How do you hold on to a surface that mixes exposed strand backbone, greasy side chains and charged groups? Backbone needs hydrogen-bond partners, hydrocarbon needs cover, and charges are costly to bury. That is the problem at this site on the LexA repressor from Actinomycetota, approached here with a 90-residue minibinder. Every structure and outcome below is computed, and none is measured.

Target sequence: MAKKEGLTEKQSAFLKEIYRFISEKKYPPSIRELASISGFSSPRGASDHLNMLARKGYVQRNPSPRSLRLTEKAFWYLKVPNPFSDDNVMYLPLLGRIAAGKPVFAEENISEYVPVSKHIMGRAEGQFILKVRGDSMSGDHIVDGDMLIVKIQDTAENGDIIAALLNDEAVVKRFYRRSDGTVELISSNPLYEPIVVKDAIKIQGKVIAIYRSIY

Starting binder: MSEEKKETKRRVFEIELKSGGGKLAVDVIKNKEGRYQLVLSLYNSKGEELAQLRFLPKKDLSEEELEKKIADMKEKAKLLKEDFDKAASQ

Folding the sequences together gives this model.
């Protein structure tokens, strides 16, 4: 006889482990971390369980690392508060570095999570923060130590300020594509020359806002 | 000498916080190249700026588009004031 509202005992325990991790760490676990703390012998076992919970509406995920989110159905089922339930606050990952060949949200890239207002920034999905080093964008009132709020996307329009990997080095510059397809990366500081992109560029996202705490 | 464009800064909105005597303000900056920024700032009761958030609209913003973005920022500031006032009353 099928259980009413049904997670099995194993599925319920697995969901509870996810909740505990998120509540303590304030970020979602990787598949490997979840396999380890839940006793699976491999990441595939944990992934299969996550797929089942997703089919039943308790979690959401995509192929990106640490994309796992609990749904409101999960919080109701577990009879626990949503650990991000400050209705006016969301958390964005602050990236210490961006490396080629790795997803943006790889654990080694995240140094902390920064609270931001939901009223101001809207939905947090697909956003991250970079801290500014240097003064190449000072003409746009972007100074050393500012926090850039970046919307993840792999394309840019002319005039966008972007975060990108150029030859495995992170850069923040204004994007311009000429009619012949040549890409330029332009500083808003006359002490810096435009960069004509001759090699691979990987656009990580578009800068949509700059946050500065003065105290 | 030829006329040289200057950066302008225009205060378009202020709203006082219920307790503490601080305020939120919205400024529009237009740089020498014609690019806009919309700045939401928080001030304490002594008039000192505590924090700011700058938004980067596109370069070729029409007057109509600019007014719409200013209106959106005013609404964001009013909502943020409600949050500050609610927290102060608790």
């Amino acid at each position: 006889m099928a259980k009413k509202e049904g997670l099995t005992e194993k599925q319920s325990a697995f969901l509870k482990e996810i909740y505990r991790f998120i509540s303590e760490k304030k970020y979602p676990p990787s598949i490997r971390e979840l396999a380890s703390i839940s006793g699976f012998s491999s990441p595939r076992g944990a992934s299969d369980h996550l797929n089942m919970l997703a089919r039943k509406g308790y979690v959401q995920r995509n192929p990106s690392p640490r994309s796992l989110r609990l749904t409101e159905k999960a919080f109701w089922y577990l009879k626990v508060p949503n650990p991000f339930s400050d209705d006016n606050v969301m958390y964005l990952p602050l990236l210490g570095r961006i490396a080629a060949g790795k997803p943006v949200f790889a654990e080694e890239n995240i140094s902390e999570y920064v609270p931001v207002s939901k009223h101001i920034m809207g939905r947090a999905e697909g956003q991250f923060i970079l801290k500014v080093r240097g003064d190449s964008m000072s003409g746009d009132h972007i100074v050393d130590g500012d926090m850039l709020i970046v919307k993840i996307q792999d394309t840019a329009e002319n005039g966008d300020i972007i975060a990108a990997l150029l030859n495995d080095e992170a850069v923040v510059k204004r994007f311009y594509r000429r009619s012949d397809g040549t890409v330029e990366l332009i500083s808003s500081n006359p002490l810096y020359e435009p960069i004509v992109v001759k090699d691979a560029i990987k656009i990580q996202g578009k800068v949509i806002a700059i946050y500065r705490s003065i105290y | 000498m030829s006329e040289e464009k200057k950066e302008t800064k225009r205060r378009v909105f202020e709203i006082e916080l219920k307790s503490g005597g601080g305020k939120l303000a919205v400024d529009v900056i237009k740089n020498k190249e014609g690019r806009y920024q919309l700045v939401l700032s928080l001030y304490n009761s002594k008039g000192e700026e505590l924090a700011q958030l700058r938004f980067l609209p596109k370069k070729d913003l029409s007057e109509e588009e600019l007014e719409k973005k200013i209106a959106d920022m005013k609404e964001k500031a009013k909502l943020l004031k409600e949050d500050f006032d609610k927290a102060a009353s608790q």

In the starting model, the binder's fourth strand pairs with the target's backbone from Ile210 to Ile214, while its helix lies against target His119 and Ile120. Each variant is compared with the baseline, meaning the best design so far. Residues belong to the binder unless marked as the target's.

## Variant 1: position 76

The substitution p.Lys76Tyr replaces a helix lysine that rests against target Ile120 and hydrogen-bonds to its backbone. Computationally, this variant compares very unfavorably with the baseline. Tyrosine touches target Ser117, His119 and Ile120, but the hydrogen bond goes and several neighboring contacts shift. A rigid ring may fit this spot less well than a flexible lysine.

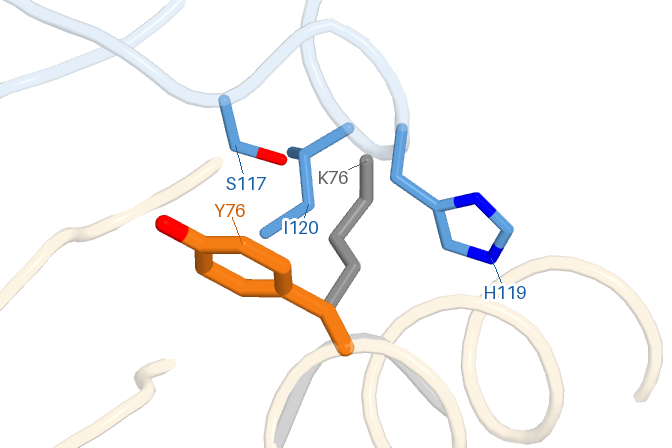
The site of p.Lys76Tyr with target Ser117, His119 and Ile120 in blue, the old side chain in gray and the new in orange, with the old binder superimposed on the new pose. Throughout, dashed lines are the polar contacts of just the one model drawn; the text goes by what most predictions agree on, which may be fewer bonds.

## Variant 2: positions 49, 50 and 79

This variant combines p.Glu49Asp, p.Leu50Arg and p.Leu79Ser. Loop residue Glu49 touches target Ile214, Leu50 pairs with that residue's backbone and leans on target Tyr215, and helix residue Leu79 meets target His119. The thing to know about this trio is that it weakens the predicted interaction. The new residues keep those contacts, though Gln52 stops resting against target Arg212. Losing the leucines' hydrophobic surface could matter, but no single cause is isolated.

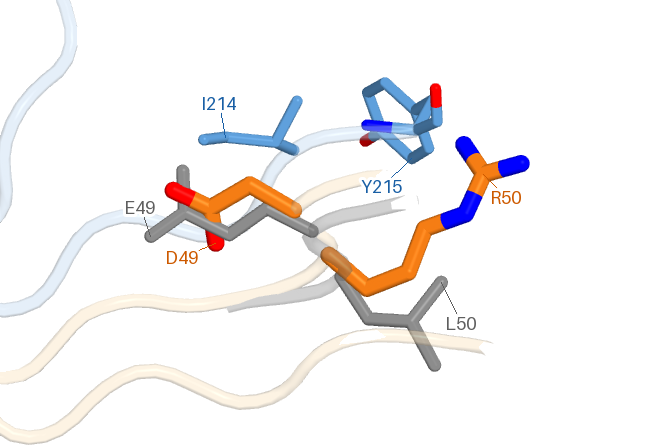
The substitutions p.Leu50Arg and p.Glu49Asp beside target Ile214 and Tyr215.

## Variant 3: position 51

Ala51, on the fourth strand, sits against target Tyr211. Grafting p.Ala51Ser onto the baseline improves its predicted grip, and the substitution is carried forward. Serine keeps that contact, while neighboring Leu50 gains a backbone hydrogen bond with target Tyr215. Serine suits strands somewhat better than alanine does, which may help the pairing extend.

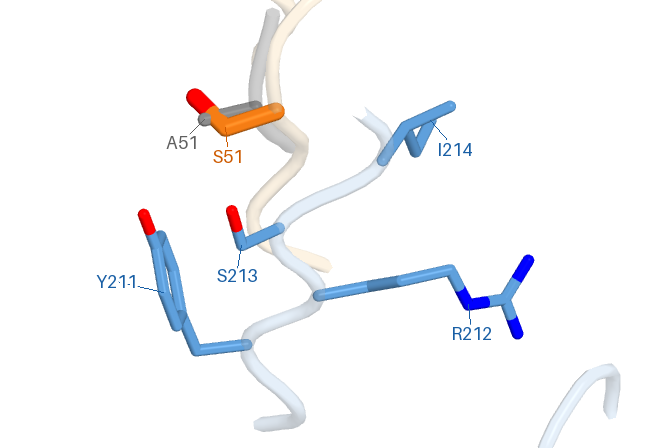
The substitution p.Ala51Ser beside target Tyr211, Arg212, Ser213 and Ile214.

## Variant 4: positions 35, 50 and 55

Here p.Arg35Phe, p.Leu50Gln and p.Phe55Ile arrive together. Arg35, on the third strand, lies against the like-charged target Arg174. Leu50 pairs with target Ile214 and Tyr215, and Phe55 contacts target Ile120, Met121 and Ala209. Following these substitutions, the binder is predicted to bind more strongly, so all three join the baseline.

Phe35 covers target Gly159 and Arg174, and Asn31 gains a hydrogen bond to target Asp140. Meanwhile Gln50 pairs only with target Ile214, Ile55 merely grazes the target, and Lys76 loses its hydrogen bond. Trading charge repulsion for a ring beside arginine plausibly outweighs these losses, although the credit cannot be divided.

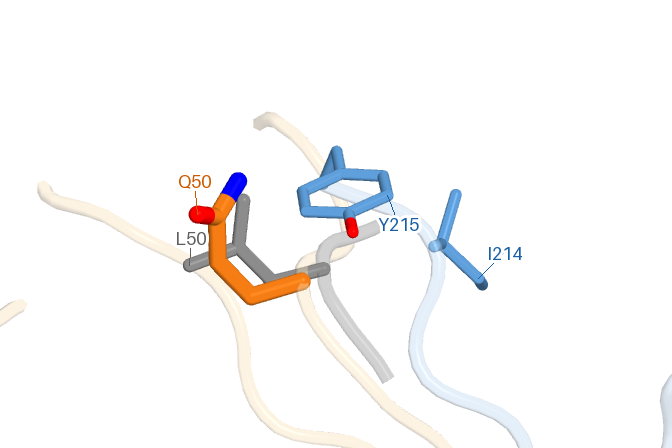
The substitution p.Leu50Gln beside target Ile214 and Tyr215.

## Variant 5: position 82

The charge reversal p.Glu82Lys affects a helix residue with no stable target contact. It is expected to leave the complex about as strong as before, and the baseline stays. Lys82 also makes no lasting contact. Lys76 regains its hydrogen bond to target Ile120 with no evident benefit, which suggests that this bond is not decisive.

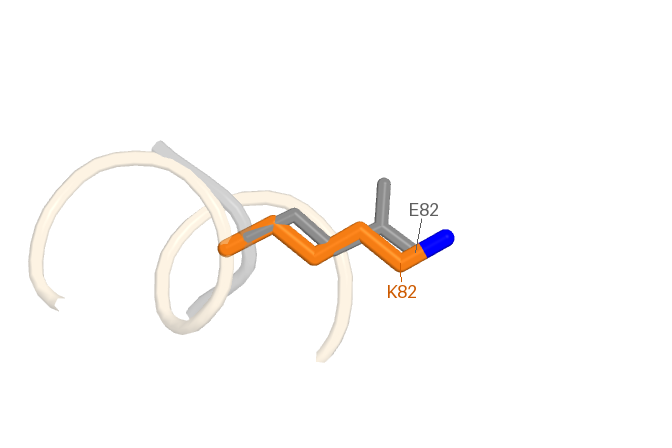
The substitution p.Glu82Lys, with no target residue near enough to show.

## Variant 6: positions 76, 79 and 83

The helix takes p.Lys76Leu, p.Leu79Val and p.Asp83Leu. Lys76 touches target His119 and Ile120, Leu79 touches target His119, and Asp83 hydrogen-bonds to target Asn88 and His119. With these changes, the binder likely ranks far below the baseline. Leu76 holds only target Ile120, while Val79 and Leu83 lose steady contact. Valine has less reach and leucine's side chain cannot hydrogen-bond, so the helix probably loses its hold around the histidine.

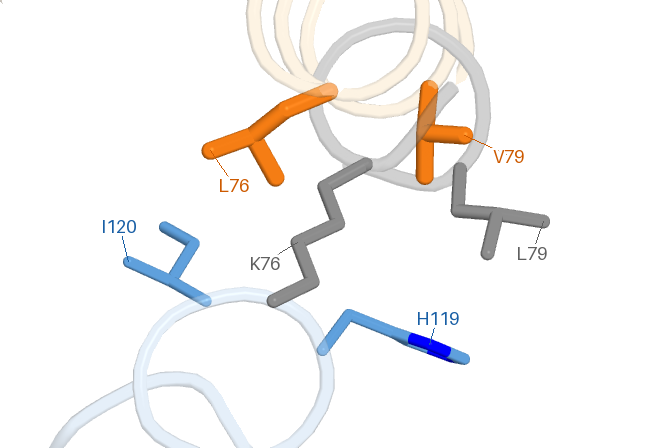
The substitutions p.Lys76Leu and p.Leu79Val near target His119 and Ile120.

## Variant 7: position 57

Pro57, on the fourth strand, has no consistent contact with the target. Computationally, the binder carrying p.Pro57Leu compares favorably with the baseline and replaces it. Leucine makes no steady contact either, but helix residue Met73 now reaches target Ile120. The effect is presumably indirect: removing proline restores a backbone NH and may let the strand and helix settle differently.

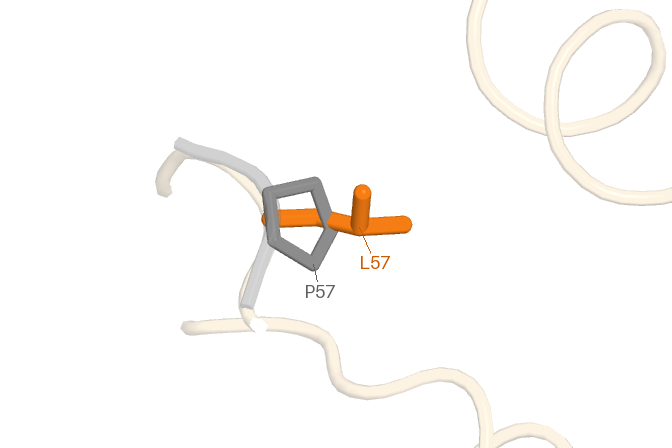
The substitution p.Pro57Leu, with no target residue near enough to show.

## Variant 8: position 77

The substitution p.Ala77Trp enlarges a helix residue that only brushes target Ile120. The point to know is that it weakens the modelled interaction. Tryptophan does make fuller contact with that isoleucine, so the contacts alone do not explain the result. Its bulk may crowd an already occupied area.

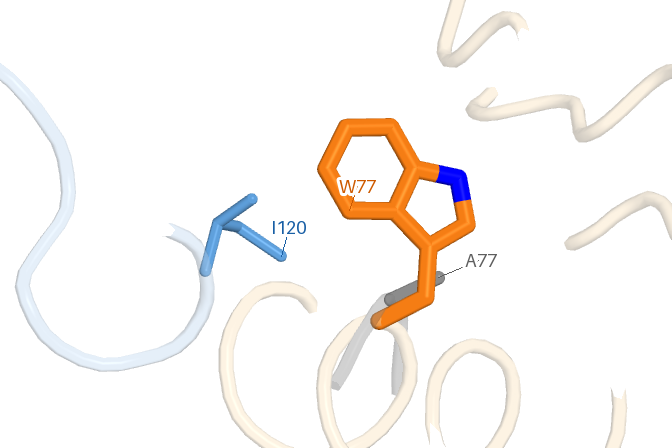
The substitution p.Ala77Trp beside target Ile120.

## Variant 9: position 29

Ile29, on the second strand, leans on target His141. Grafting p.Ile29His onto the baseline leaves its predicted grip essentially unchanged, and it is not kept. The new histidine scarcely reaches the target's, and Glu7 stops resting against that ring, while Leu56 picks up target Ile161 and Ala209. These shifts may cancel out.

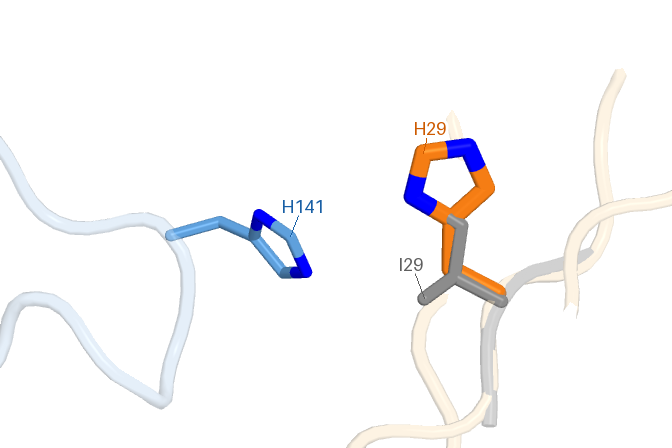
The substitution p.Ile29His near target His141, with the old binder superimposed on the new pose.

## Variant 10: position 76

With p.Lys76Glu, the lysine lying against target His119 and Ile120 becomes an acid. Following this change, the binder is expected to bind more weakly. Glutamate keeps only the histidine contact, and Met73 also comes away from target Ile120. Like tyrosine, it may be a poor stand-in for lysine's long, flexible hydrocarbon stem.

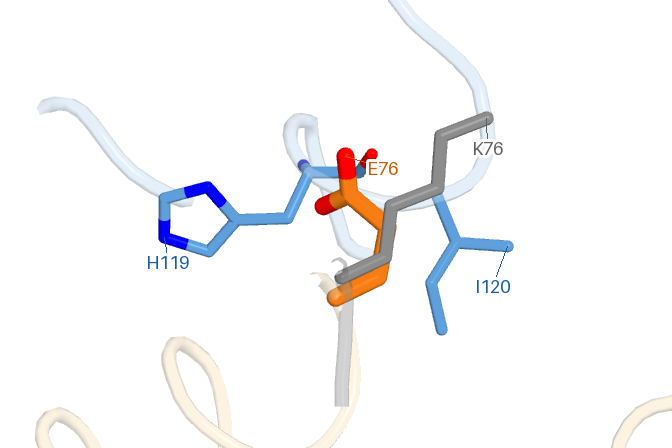
The substitution p.Lys76Glu near target His119 and Ile120.

## Variant 11: position 35

The substitution p.Phe35Trp enlarges the ring covering target Gly159 and Arg174. It is expected to leave the strength of the complex about the same, so Phe35 stays. Tryptophan touches the same residues, suggesting that either aromatic face serves and extra area adds little.

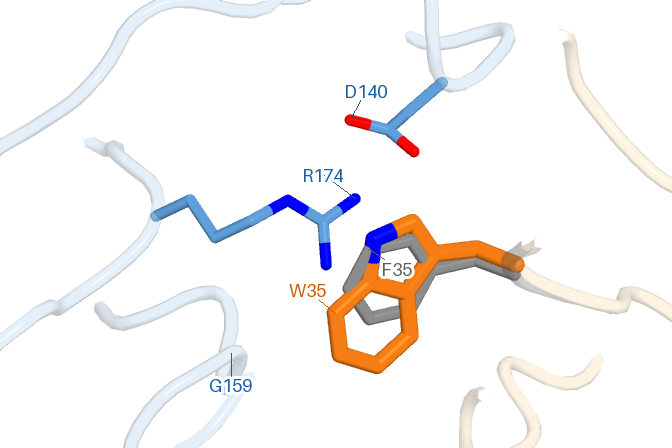
The substitution p.Phe35Trp near target Asp140, Gly159 and Arg174, with the old binder superimposed on the new pose.

## Variant 12: positions 37, 52 and 73

This variant carries p.Gln37Asn, p.Gln52Gly and p.Met73Pro. Gln37 hydrogen-bonds to the backbone of target Asp140, Gln52 pairs with and rests against target Arg212, and Met73 touches target Ile120. With this set, the binder likely ranks far below the baseline. The model cannot place it reliably, so there are no new contacts to interpret. Glycine destabilizes strands, proline disrupts helices and asparagine shortens reach, and any of these could contribute.

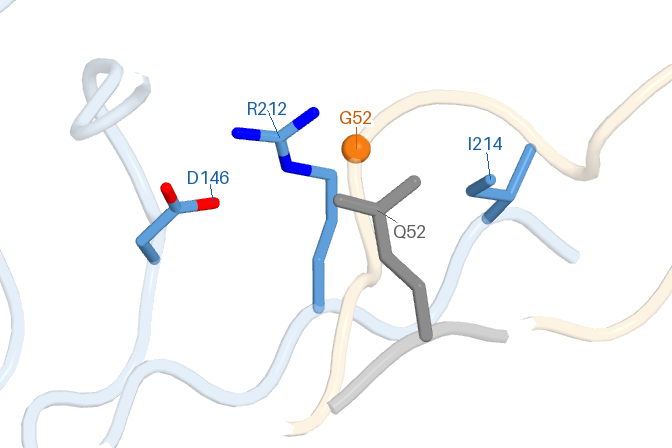
The substitution p.Gln52Gly near target Asp146, Arg212 and Ile214, with the variant superimposed on the earlier design's pose.

## Variant 13: positions 52, 55 and 76

Next come p.Gln52Asp, p.Ile55Phe and p.Lys76Leu. Gln52 lies along target Arg212, Ile55 grazes target Ile120, Met121, Ile208 and Ala209, and Lys76 meets target His119 and Ile120. Computationally, the variant compares unfavorably with the baseline.

Asp52 keeps the backbone pairing but forms no salt bridge with the arginine. Phe55 and Leu76 reach target Arg123, and Lys58 gains a salt bridge with target Glu157. However, Leu40 and Met73 leave target Ile120, and Leu56 leaves target Ile208. The new contacts apparently fail to repay the lost hydrophobic cover.

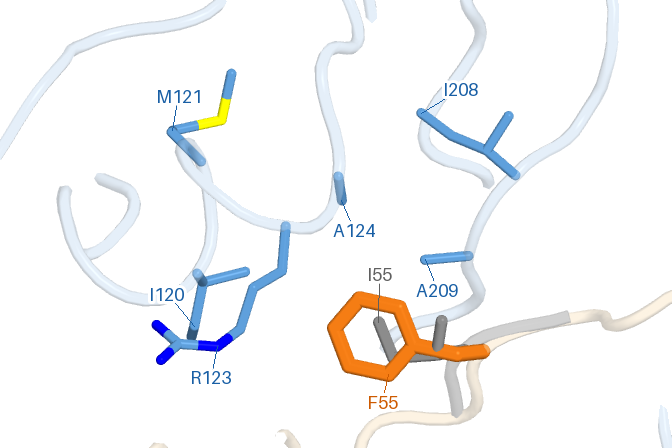
The substitution p.Ile55Phe among target Ile120, Met121, Arg123, Ala124, Ile208 and Ala209.

## Variant 14: position 49

Glu49 touches target Ile214 from a loop. The thing to know about p.Glu49Pro is that it leaves the predicted interaction much as it was, so it is not adopted. Proline keeps the contact, implying that the acid is dispensable and the loop tolerates stiffening.

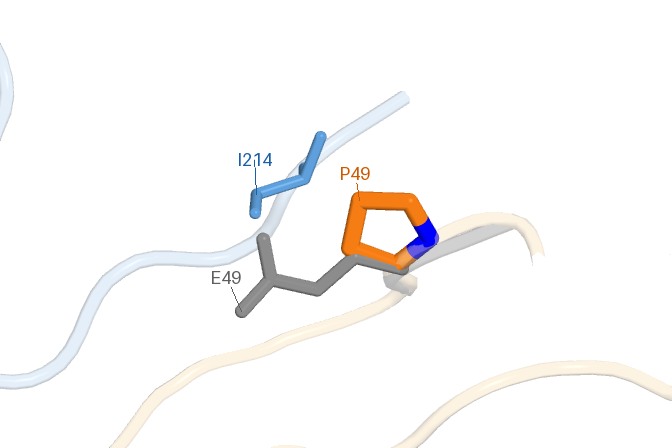
The substitution p.Glu49Pro beside target Ile214.

## Variant 15: position 31

Asn31, on the second strand, hydrogen-bonds to target Asp140. Grafting on p.Asn31Leu leaves the modelled grip about the same, and the baseline stands. Leucine simply rests against the aspartate. The hydrogen bond may be worth little here, perhaps because water competes for it.

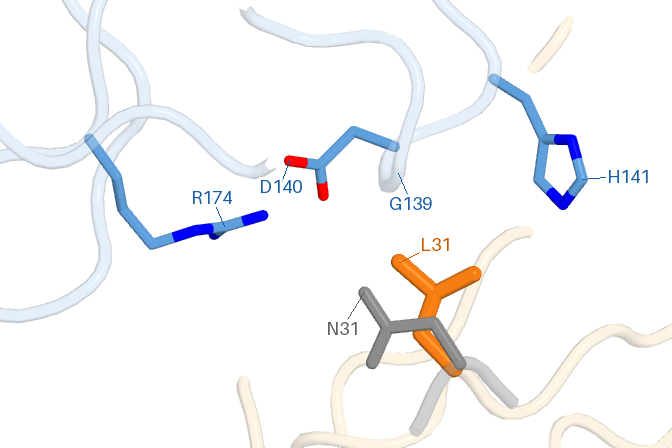
The substitution p.Asn31Leu near target Gly139, Asp140, His141 and Arg174.

## Variant 16: positions 35, 40 and 79

The substitutions are p.Phe35Leu, p.Leu40Trp and p.Leu79Ile. The old residues touch, respectively, target Gly159 and Arg174, target Ile120, and target His119. Following these changes, predicted binding is much weaker. Trp40 and Ile79 keep their partners, but Leu35 hardly reaches the arginine, and Asn31 and Gln37 lose their hydrogen bonds to target Asp140. The missing ring and added bulk at position 40 are both plausible causes.

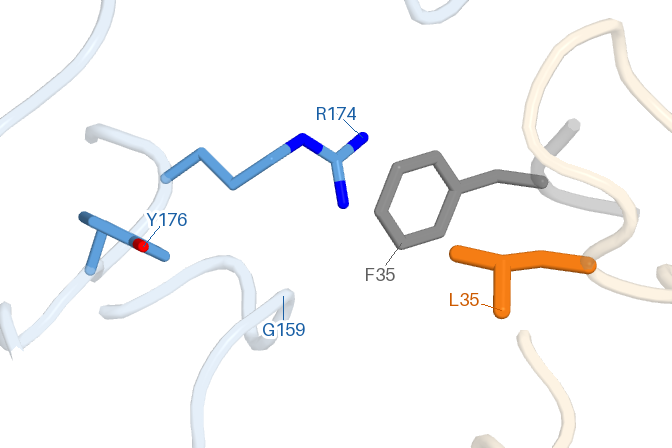
The substitution p.Phe35Leu near target Gly159, Arg174 and Tyr176.

## Variant 17: positions 35, 50 and 83

This variant joins p.Phe35Asn, p.Gln50Lys and p.Asp83Gln. Phe35 covers target Gly159 and Arg174, Gln50 pairs with both target Ile214 and Tyr215 in the current baseline, and Asp83 hydrogen-bonds to target Asn88 and His119. The set is expected to weaken the complex greatly. Asn35 only skims the arginine, Lys50 loses the tyrosine pairing, and Gln83 touches target Asn88 without hydrogen-bonding. Several anchors loosen at once, so the blame may be shared.

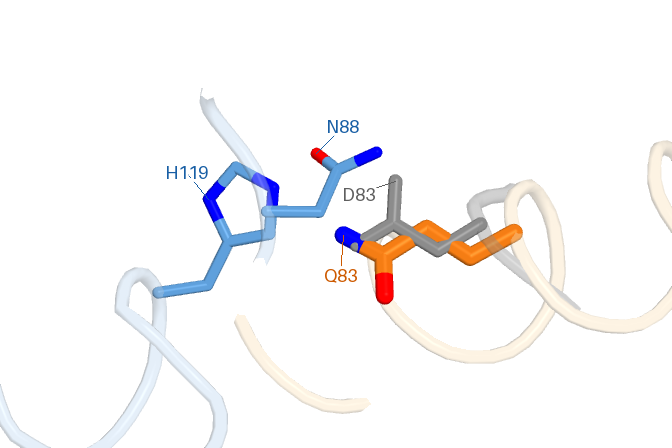
The substitution p.Asp83Gln near target Asn88 and His119.

## What the predictions favor

The best design is variant 7, carrying p.Arg35Phe, p.Leu50Gln, p.Ala51Ser, p.Phe55Ile and p.Pro57Leu. It is predicted to bind far better than the start, with a confidently modelled interface.

Final binder: MSEEKKETKRRVFEIELKSGGGKLAVDVIKNKEGFYQLVLSLYNSKGEEQSQLRILLKKDLSEEELEKKIADMKEKAKLLKEDFDKAASQ

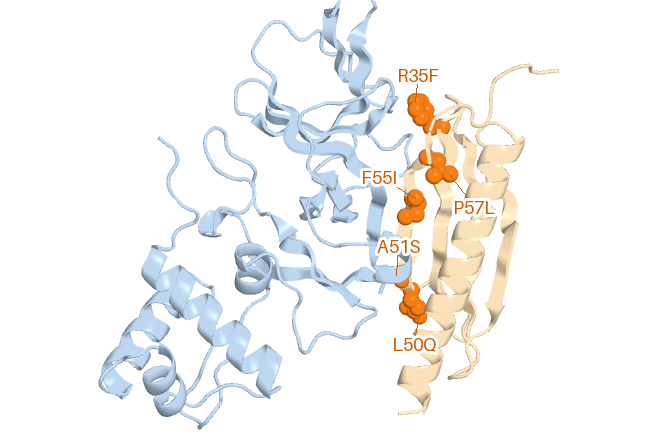
The final complex, with the target in pale blue, the binder in pale orange and side chains that differ from the start as orange spheres.

The predictions favor a binder strand that pairs through positions 50, 52, 54 and 56 with the target's backbone from Ile208 to Tyr215. Serine is preferred to alanine at 51, and leucine to proline at 57. Target Ile120 is best surrounded by aliphatic surface from Leu40, Leu53, Met73 and the stem of Lys76, with position 77 kept small.

On less direct evidence, the models favor phenylalanine or tryptophan at 35 against target Arg174, leucine at 79 against target His119, and aspartate at 83 to hydrogen-bond with target Asn88 and His119. Positions 29, 31, 49 and 82 tolerate the replacements tried. Avoid tyrosine or glutamate at 76 and tryptophan at 77, and be wary of positive charge facing target Arg174, glycine in the paired strand and proline in the helix.